The target is the RNA polymerase sigma-70 region 4 domain-containing protein of Alloiococcus otitis ATCC 51267.

Target sequence: MTPREYFQQCLTLDHAVTEKQNQYELVKASILSASKISDVNVQSSPTRTHEDKLHRLFKLHDDVDKQVDELVDYKLKLSMEVNELSDDRYRMVLSERYFKGKTFEQIAQQHHYSVRWVRKLHEQALRAFEKLFPHKFMRTF

Starting nanobody, numbered sequentially along its chain: EVQLVESGGGLVQAGGSLRLSCVASGINLRRNFLAWYRQPPGNERDWVATIGSGLTAYADSVKGRFTVSRDNAKNTLYLQMNSLEPEDTATYYCWDFNYDIWGQGTLVTVSS

Folding the sequences together gives this model.
């Protein structure tokens, strides 16, 4: 695993949480719309399809909770490791990119740097991180 | 709109205890790791403690004396401070990393 892949996992986890939360909201909305139709049509009990949607909603909720727990603690662990970097600029670029999800263009604009400089700083920060934690990136043969 | 509000500060004698609270409004803290910082009089802000979902971390100066916790249903962060020392005198701030926002702080004074 490279240092870039190690940090990229923050973005991957955040994306996975967002995707699962969107699925949850869609299923929840489907149930609410069916409930409104049921009230208007005076349906007396849920159908088997309605029970299947409720079971799916429960599973999605549980999956979201587990993924959020993983995301938050992964970010915290990585934030503590980033804080051991001595250069403030390295801590800044890694935090903005991977914990706050900003693009290099956004980081450049907000900190009054060129995009080219931000990309260079990012590469330097990853190399400094690797030197600080060499055991995380060693291969075993 | 988006606010963090600290409370629970006050005057306490050395060896005493205080519990600080930080209530968030306008944001949901569930996806965020959160931190306590403190600013001693005439000094810079120092990190105190950080909490994720189940993972916690503490500055060496407070380990074993302070406990950070969170109540996601109340959207609230806590800091239990035991065995207080005069060196713990500071304004305590909560901080949300994702929104990069701070509360206004709550003053803790520990007398000898």
């Amino acid at each position: 695993m490279t240092p870039r892949e190690y940090f990229q996992q923050c973005l991957t986890l955040d994306h996975a949480v967002t995707e699962k939360q969107n699925q949850y909201e869609l299923v929840k909305a489907s149930i609410l719309s069916a409930s409104k139709i049921s009230d208007v049509n005076v349906q007396s009990s849920p159908t088997r399809t309605h029970e299947d949607k409720l079971h799916r909603l429960f599973k999605l909720h549980d999956d979201v909770d587990k993924q959020v727990d993983e995301l938050v603690d992964y970010k915290l662990k990585l934030s503590m490791e980033v804080n051991e970097l001595s250069d403030d600029r390295y801590r800044m670029v890694l935090s903005e990119r991977y914990f706050k999800g900003k693009t290099f263009e956004q980081i450049a604009q907000q900190h009054h740097y060129s995009v080219r400089w931000v990309r260079k700083l990012h590469e330097q920060a990853l190399r400094a991180f690797e030197k600080l934690f060499p055991h995380k990136f060693m291969r075993t043969f | 709109e988006v606010q963090l509000v600290e409370s629970g500060g006050g005057l306490v004698q050395a060896g005493g205890s205080l519990r600080l609270s930080c209530v968030a409004s306008g944001i949901n803290l569930r996806r965020n790791f959160l931190a306590w910082y403190r600013q001693p009089p005439g000094n810079e802000r120092d990190w105190v403690a950080t909490i994720g979902s189940g993972l916690t971390a503490y500055a060496d100066s407070v380990k074993g004396r302070f406990t950070v916790s969170r109540d996601n249903a109340k959207n609230t962060l806590y800091l239990q401070m035991n065995s207080l020392e005069p060196e713990d005198t500071a304004t305590y701030y909560c901080w949300d990393f994702n929104y990069d926002i701070w509360g206004q702080g709550t003053l803790v004074t520990v007398s000898s």

All structures and changes in binding described here were predicted by computation, not measured.

The first design made two mutations in the binder's CDR2 loop, Ser53 to Gly and Gly54 to Arg, and the predicted verdict was stabilizing for binding. Ser53 had hydrogen-bonded to target Asp69; now Arg54 lay against that carboxylate and formed a salt bridge, while both positions kept their backbone hydrogen bonds to target Asp73. A positive charge plausibly suited this acidic stretch of helix, though neither mutation could be credited alone. The pair became the current lead.

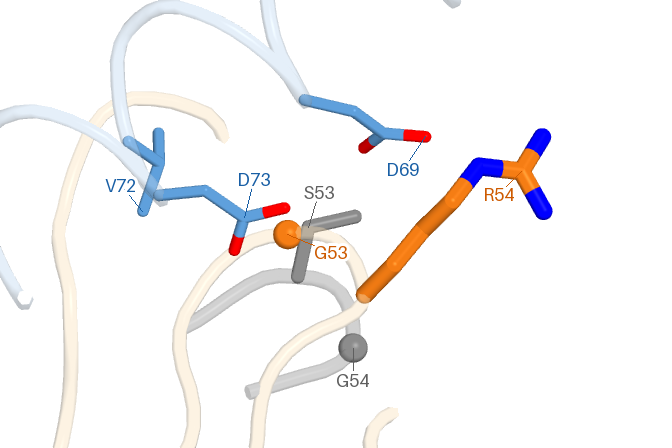
Ser53 to Gly and Gly54 to Arg near target Asp69, Val72 and Asp73, with old side chains gray, new ones orange and target residues blue. The close-ups each come from a single predicted structure, whose polar contacts are dashed; some don't hold up in repeat predictions, and the text doesn't count them.

Carrying Arg30 to Gly in CDR1, the binder was predicted to bind worse than the current lead. The arginine had formed salt bridges with target Asp65 and Asp69, hydrogen-bonded to the Asp65 backbone and rested against Val68. Glycine only grazed target Val68 and Val72, so the loss probably reflected both charge pairing and nonpolar contact. Arg30 stayed.

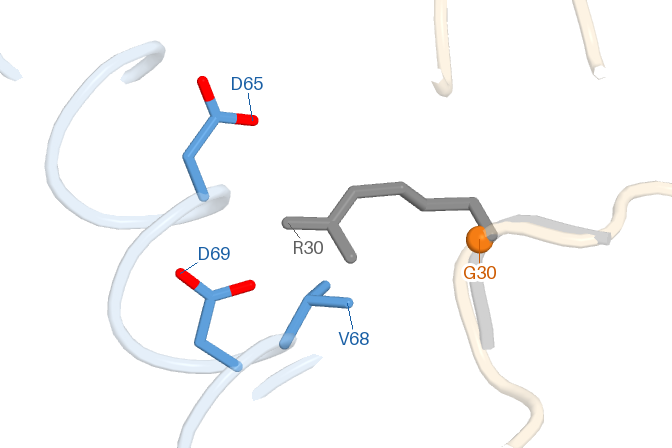
Arg30 to Gly, with target Asp65, Val68 and Asp69.

With Phe97 to Ile in place in CDR3, computed binding stayed about level. The ring had lain against target Phe99 and Lys100, whereas isoleucine scarcely reached target Ser79 and Lys100. That aromatic contact apparently contributed little, and the lead was unchanged.

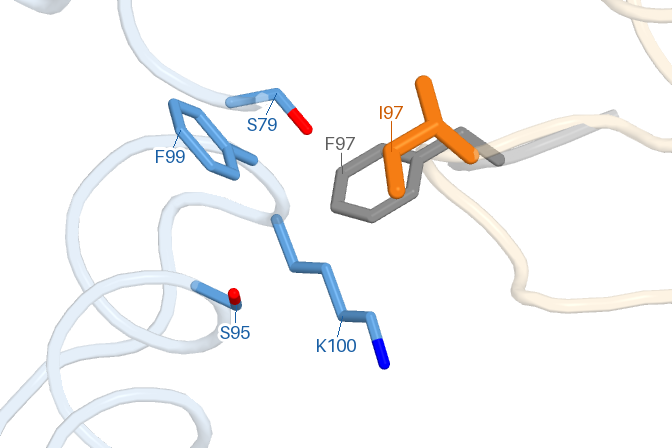
Phe97 to Ile, with target Ser79, Phe99 and Lys100.

Predicted binding strength for the Arg31 to His design was lower than for the current lead. This CDR1 arginine had paired with target Asp14, hydrogen-bonded to its backbone and to Thr18, and touched Val17. Histidine exchanged all of this for contact with target Val68, and its short, rigid ring may have fitted the site poorly. The mutation was dropped.

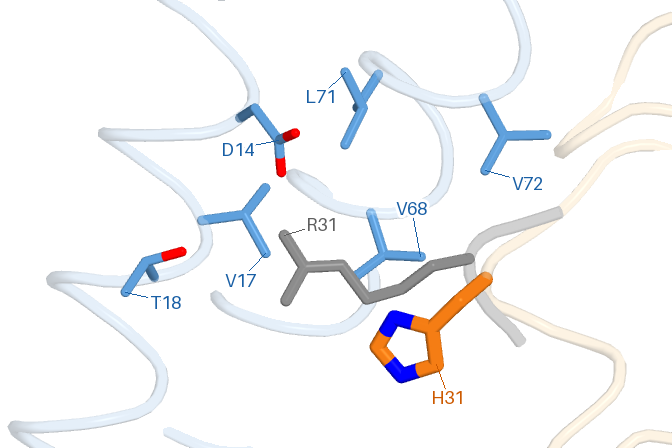
Arg31 to His, with target Asp14, Val17, Thr18 and Val68.

Once Phe97 to Val was introduced, the modelled binder became neither tighter nor weaker. Valine lost the ring's contact with target Phe99 and only brushed Lys100, while binder Asn98 gained a hydrogen bond to the target Phe99 backbone. The ring again seemed dispensable, but the lead retained it.

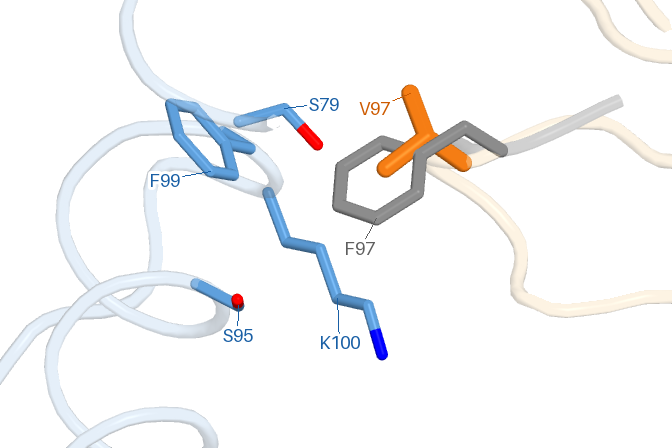
Phe97 to Val, with target Phe99 and Lys100.

For Asn32 to Arg in CDR1, the computed verdict was neutral for binding. Both side chains only skirted target Val72, and binder Phe97 lost contact with target Lys100. The added charge found no acidic partner and was not carried forward.

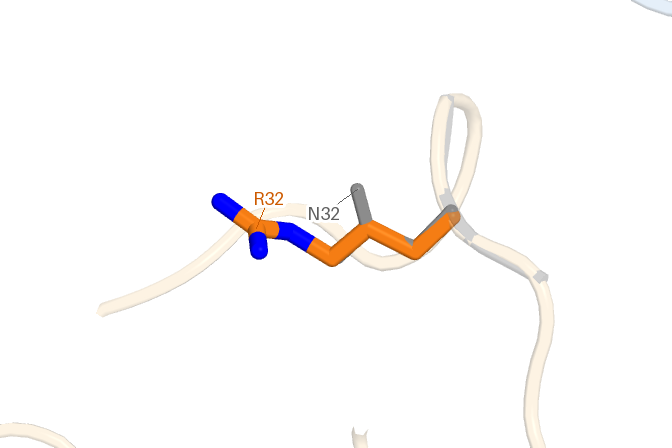
Asn32 to Arg, with no target residue close enough to be drawn.

Carrying Tyr99 to Ser in CDR3, the binder was expected to bind better than the current lead. Neither the large aromatic residue nor the small polar one made a steady contact with the target, so the contacts did not explain the gain. This design became the lead.

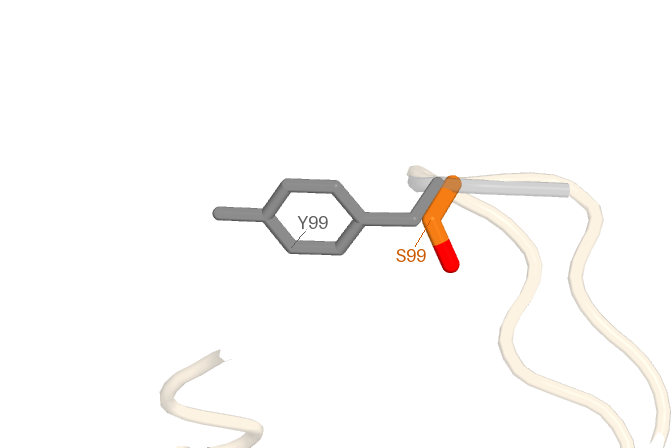
Tyr99 to Ser, with no target residue near enough to show.

With Asn98 to Tyr in place, predicted binding held roughly steady. The CDR3 asparagine had hardly touched target Phe99 and Lys100, and the larger tyrosine settled against Lys100. Rings can lie favorably along a lysine's methylene groups, but this one brought no evident benefit and was not kept.

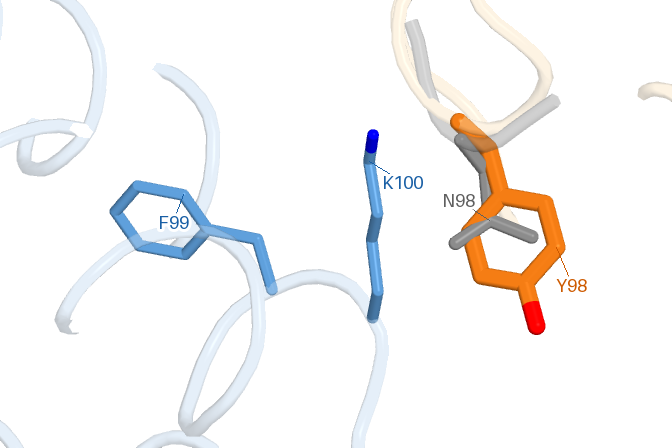
Asn98 to Tyr, with target Phe99 and Lys100.

Modelled binding strength for the Arg31 to Met design seemed level with the current lead. Methionine gave up the contacts with target Asp14, Val17 and Thr18 and leaned on Val68. Elsewhere, binder Leu55 gained contact with target Leu76 and Lys77, and binder Asn98 hydrogen-bonded to the target Phe99 backbone. These gains, or a flexible nonpolar chain fitting better than histidine, may have offset the lost salt bridge. Arg31 remained.

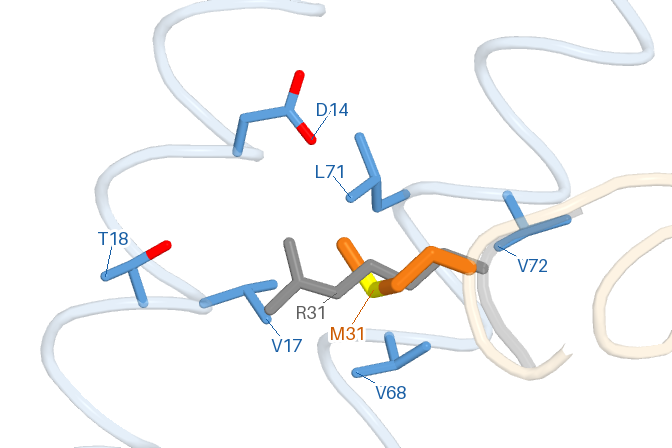
Arg31 to Met, with target Asp14, Val17, Thr18 and Val68.

Once Phe97 to Tyr was introduced, the binder was predicted to hold about as tightly as before. The ring still met target Phe99 and Lys100, and its new hydroxyl hydrogen-bonded to target Ser95. Such a bond may only repay the cost of taking a hydroxyl out of water. The lead stood.

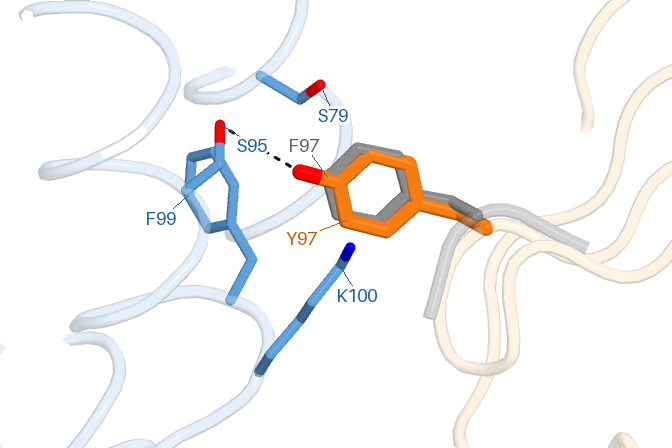
Phe97 to Tyr, with target Ser95, Phe99 and Lys100.

The next mutation, Phe97 to Leu, was computed to be neutral for binding. Leucine preserved nonpolar contact with target Phe99 but not Lys100. It was not adopted, and with aromatic and aliphatic residues faring alike, the position appeared permissive.

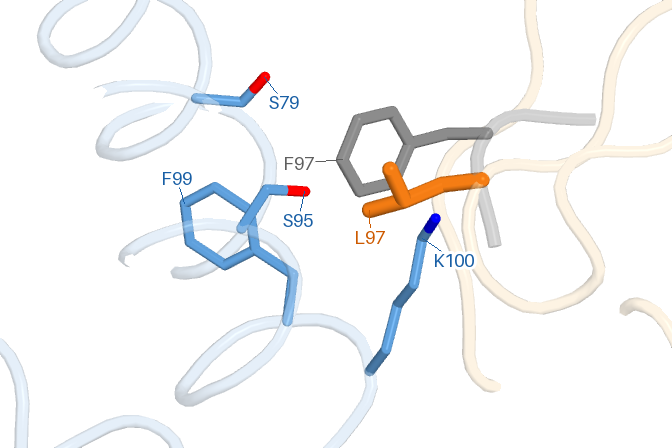
Phe97 to Leu, with target Phe99 and Lys100.

Carrying Asn32 to Ile, the binder was predicted to bind far worse than the current lead. Isoleucine, like asparagine, made only glancing contact with target Val72, but binder Arg30 no longer rested on target Val68. So small a change hardly explained so large a loss; perhaps branching next to the backbone disturbed CDR1 where unbranched arginine had not. Asn32 was retained.

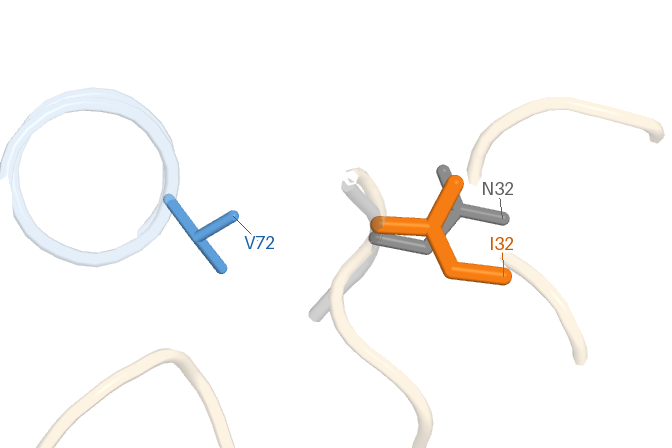
Asn32 to Ile, with target Val72.

With Gly53 to Tyr in place in CDR2, computed binding fell sharply. Tyrosine kept the backbone hydrogen bond to target Asp73 and pressed against Asp69, which binder Arg54 ceased to lie against, while binder Arg31 gained contact with target Val68. The ring was probably too bulky for a position so close to the helix, and it was discarded.

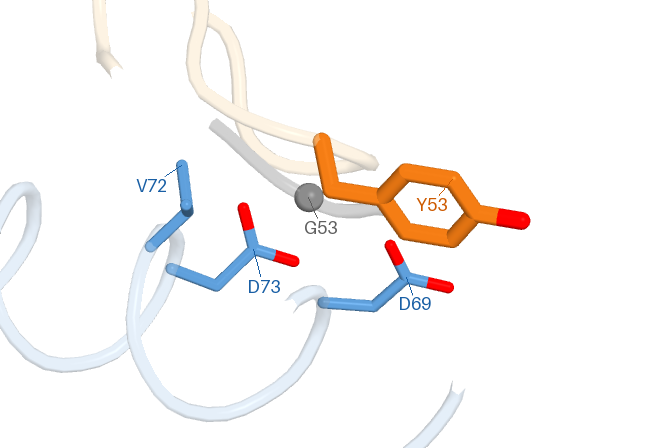
Gly53 to Tyr, with target Asp69, Val72 and Asp73.

For the design combining Gly53 to Ala with Arg54 to Thr, predicted binding strength was lower than for the current lead. Alanine took over the contact with target Asp69, threonine added a hydrogen bond to target Asp73, and both backbone bonds survived. Binder Trp47 also reached target Met80. These additions may not have made up for removing a positive charge beside two aspartates, though the pair alone could not settle the cause. Neither mutation was kept.

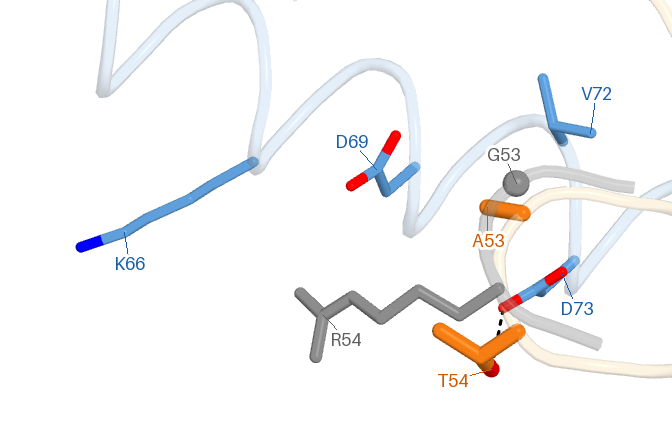
Gly53 to Ala and Arg54 to Thr, with target Lys66, Asp69, Val72 and Asp73.

Once Arg30 to Gln and Arg31 to Gly were introduced, the nanobody became a far weaker binder in the prediction. The arginines had formed salt bridges to target Asp65, Asp69 and Asp14, and without them the binder could not be placed reliably on the target. Losing both charges and their accompanying nonpolar contacts presumably unmoored CDR1. The lead kept both arginines.

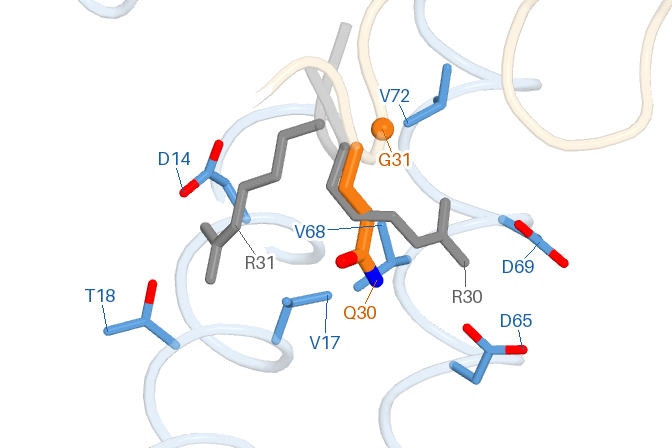
Arg30 to Gln and Arg31 to Gly laid onto the earlier design's pose, with target Asp14, Thr18, Asp65 and Asp69.

For Gly53 to Ala alone, the predicted verdict was neutral, and glycine stayed. Alanine kept the backbone bond to target Asp73 and replaced binder Arg54 against target Asp69, while binder Arg31 met target Val68. Tyrosine had caused the same shifts, which pointed to bulk as its problem. The result also implicated Arg54 to Thr in the loss seen when it accompanied this alanine.

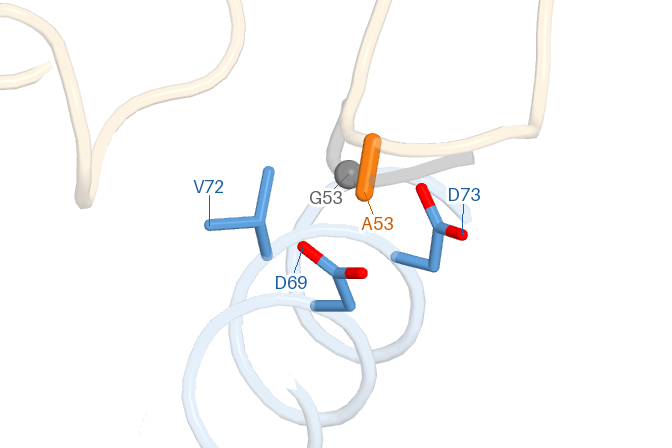
Gly53 to Ala, with target Asp69, Val72 and Asp73.

Carrying Phe33 to His in CDR1 and Gly53 to Arg in CDR2, the binder was expected to bind far worse than the current lead. Phe33 had covered target Lys75, Leu76 and Ser79, and Gly53 had bonded through its backbone to target Asp73; the new design gave no trustworthy model of the complex. A polar ring on a largely nonpolar patch, crowding at position 53, or both could have been responsible. The pair was set aside.

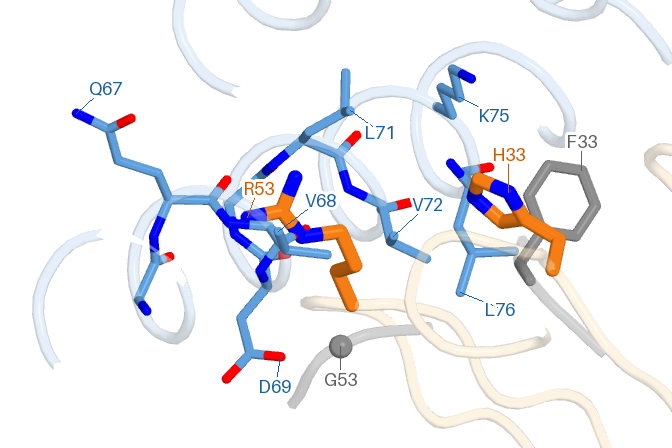
Phe33 to His and Gly53 to Arg laid onto the earlier design's pose, with target Asp69, Val72, Lys75 and Leu76.

With Phe33 to Leu in place, predicted binding rose. Leucine kept contact with target Lys75 and Leu76 and exchanged polar Ser79 for nonpolar Val72, plausibly a better match for an aliphatic side chain. Binder Arg31 gained a hydrogen bond to the target Asp14 backbone, framework Trp47 met target Met80, and binder Asp100 formed a salt bridge with target Lys100 as binder Phe97 lost contact with it. The mutation was carried forward.

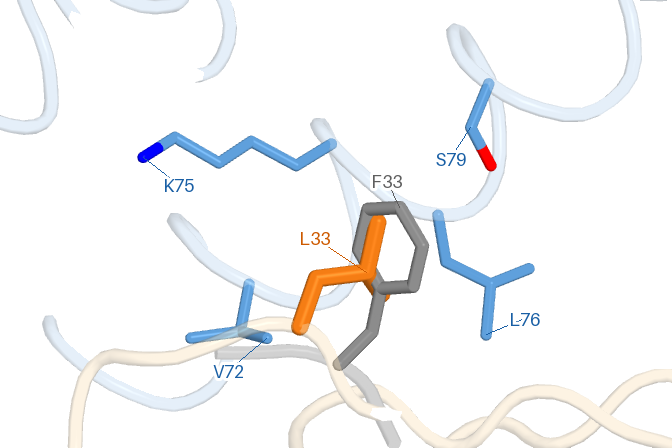
Phe33 to Leu, with target Val72, Lys75, Leu76 and Ser79.

The best design overall combined Phe33 to Leu, Ser53 to Gly, Gly54 to Arg and Tyr99 to Ser. It was predicted to bind far better than the starting nanobody, with a confidently modelled interface.

Final sequence: EVQLVESGGGLVQAGGSLRLSCVASGINLRRNLLAWYRQPPGNERDWVATIGGRLTAYADSVKGRFTVSRDNAKNTLYLQMNSLEPEDTATYYCWDFNSDIWGQGTLVTVSS

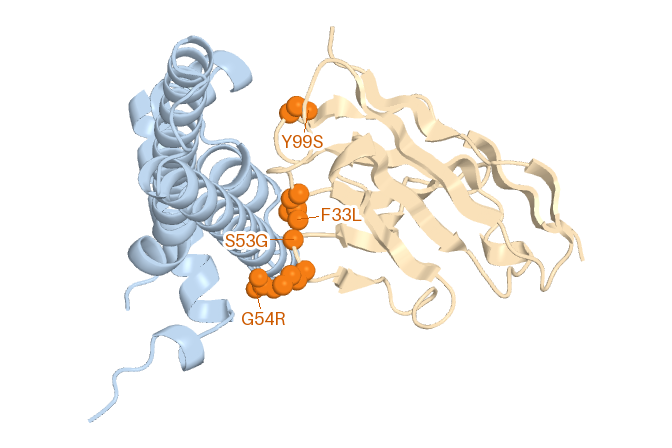
The whole final complex, with the target pale blue, the binder pale orange and the side chains that differ from the start as orange spheres.

The predictions favored long, positive side chains facing the target's helical aspartates: binder Arg30 at Asp65 and Asp69, Arg54 at Asp69 and Asp73, and Arg31 at Asp14, although methionine was tolerated at 31. They favored glycine or alanine at binder position 53, where the CDR2 backbone bonded to target Asp73, and leucine at 33 against target Val72, Lys75 and Leu76. Binder Trp47, Thr50 and Ala57 extended the contact over target Leu76 and Met80, and binder Asp100 paired with target Lys100, but none of these was varied.

In the binder's CDR3, serine was preferred to tyrosine at 99 for no visible reason, and added contacts at 97 and 98 earned nothing. The changes to avoid, by these predictions, were stripping away Arg30 or both CDR1 arginines, histidine at 31, isoleucine at 32, a bulky residue at 53 and, probably, threonine in place of Arg54.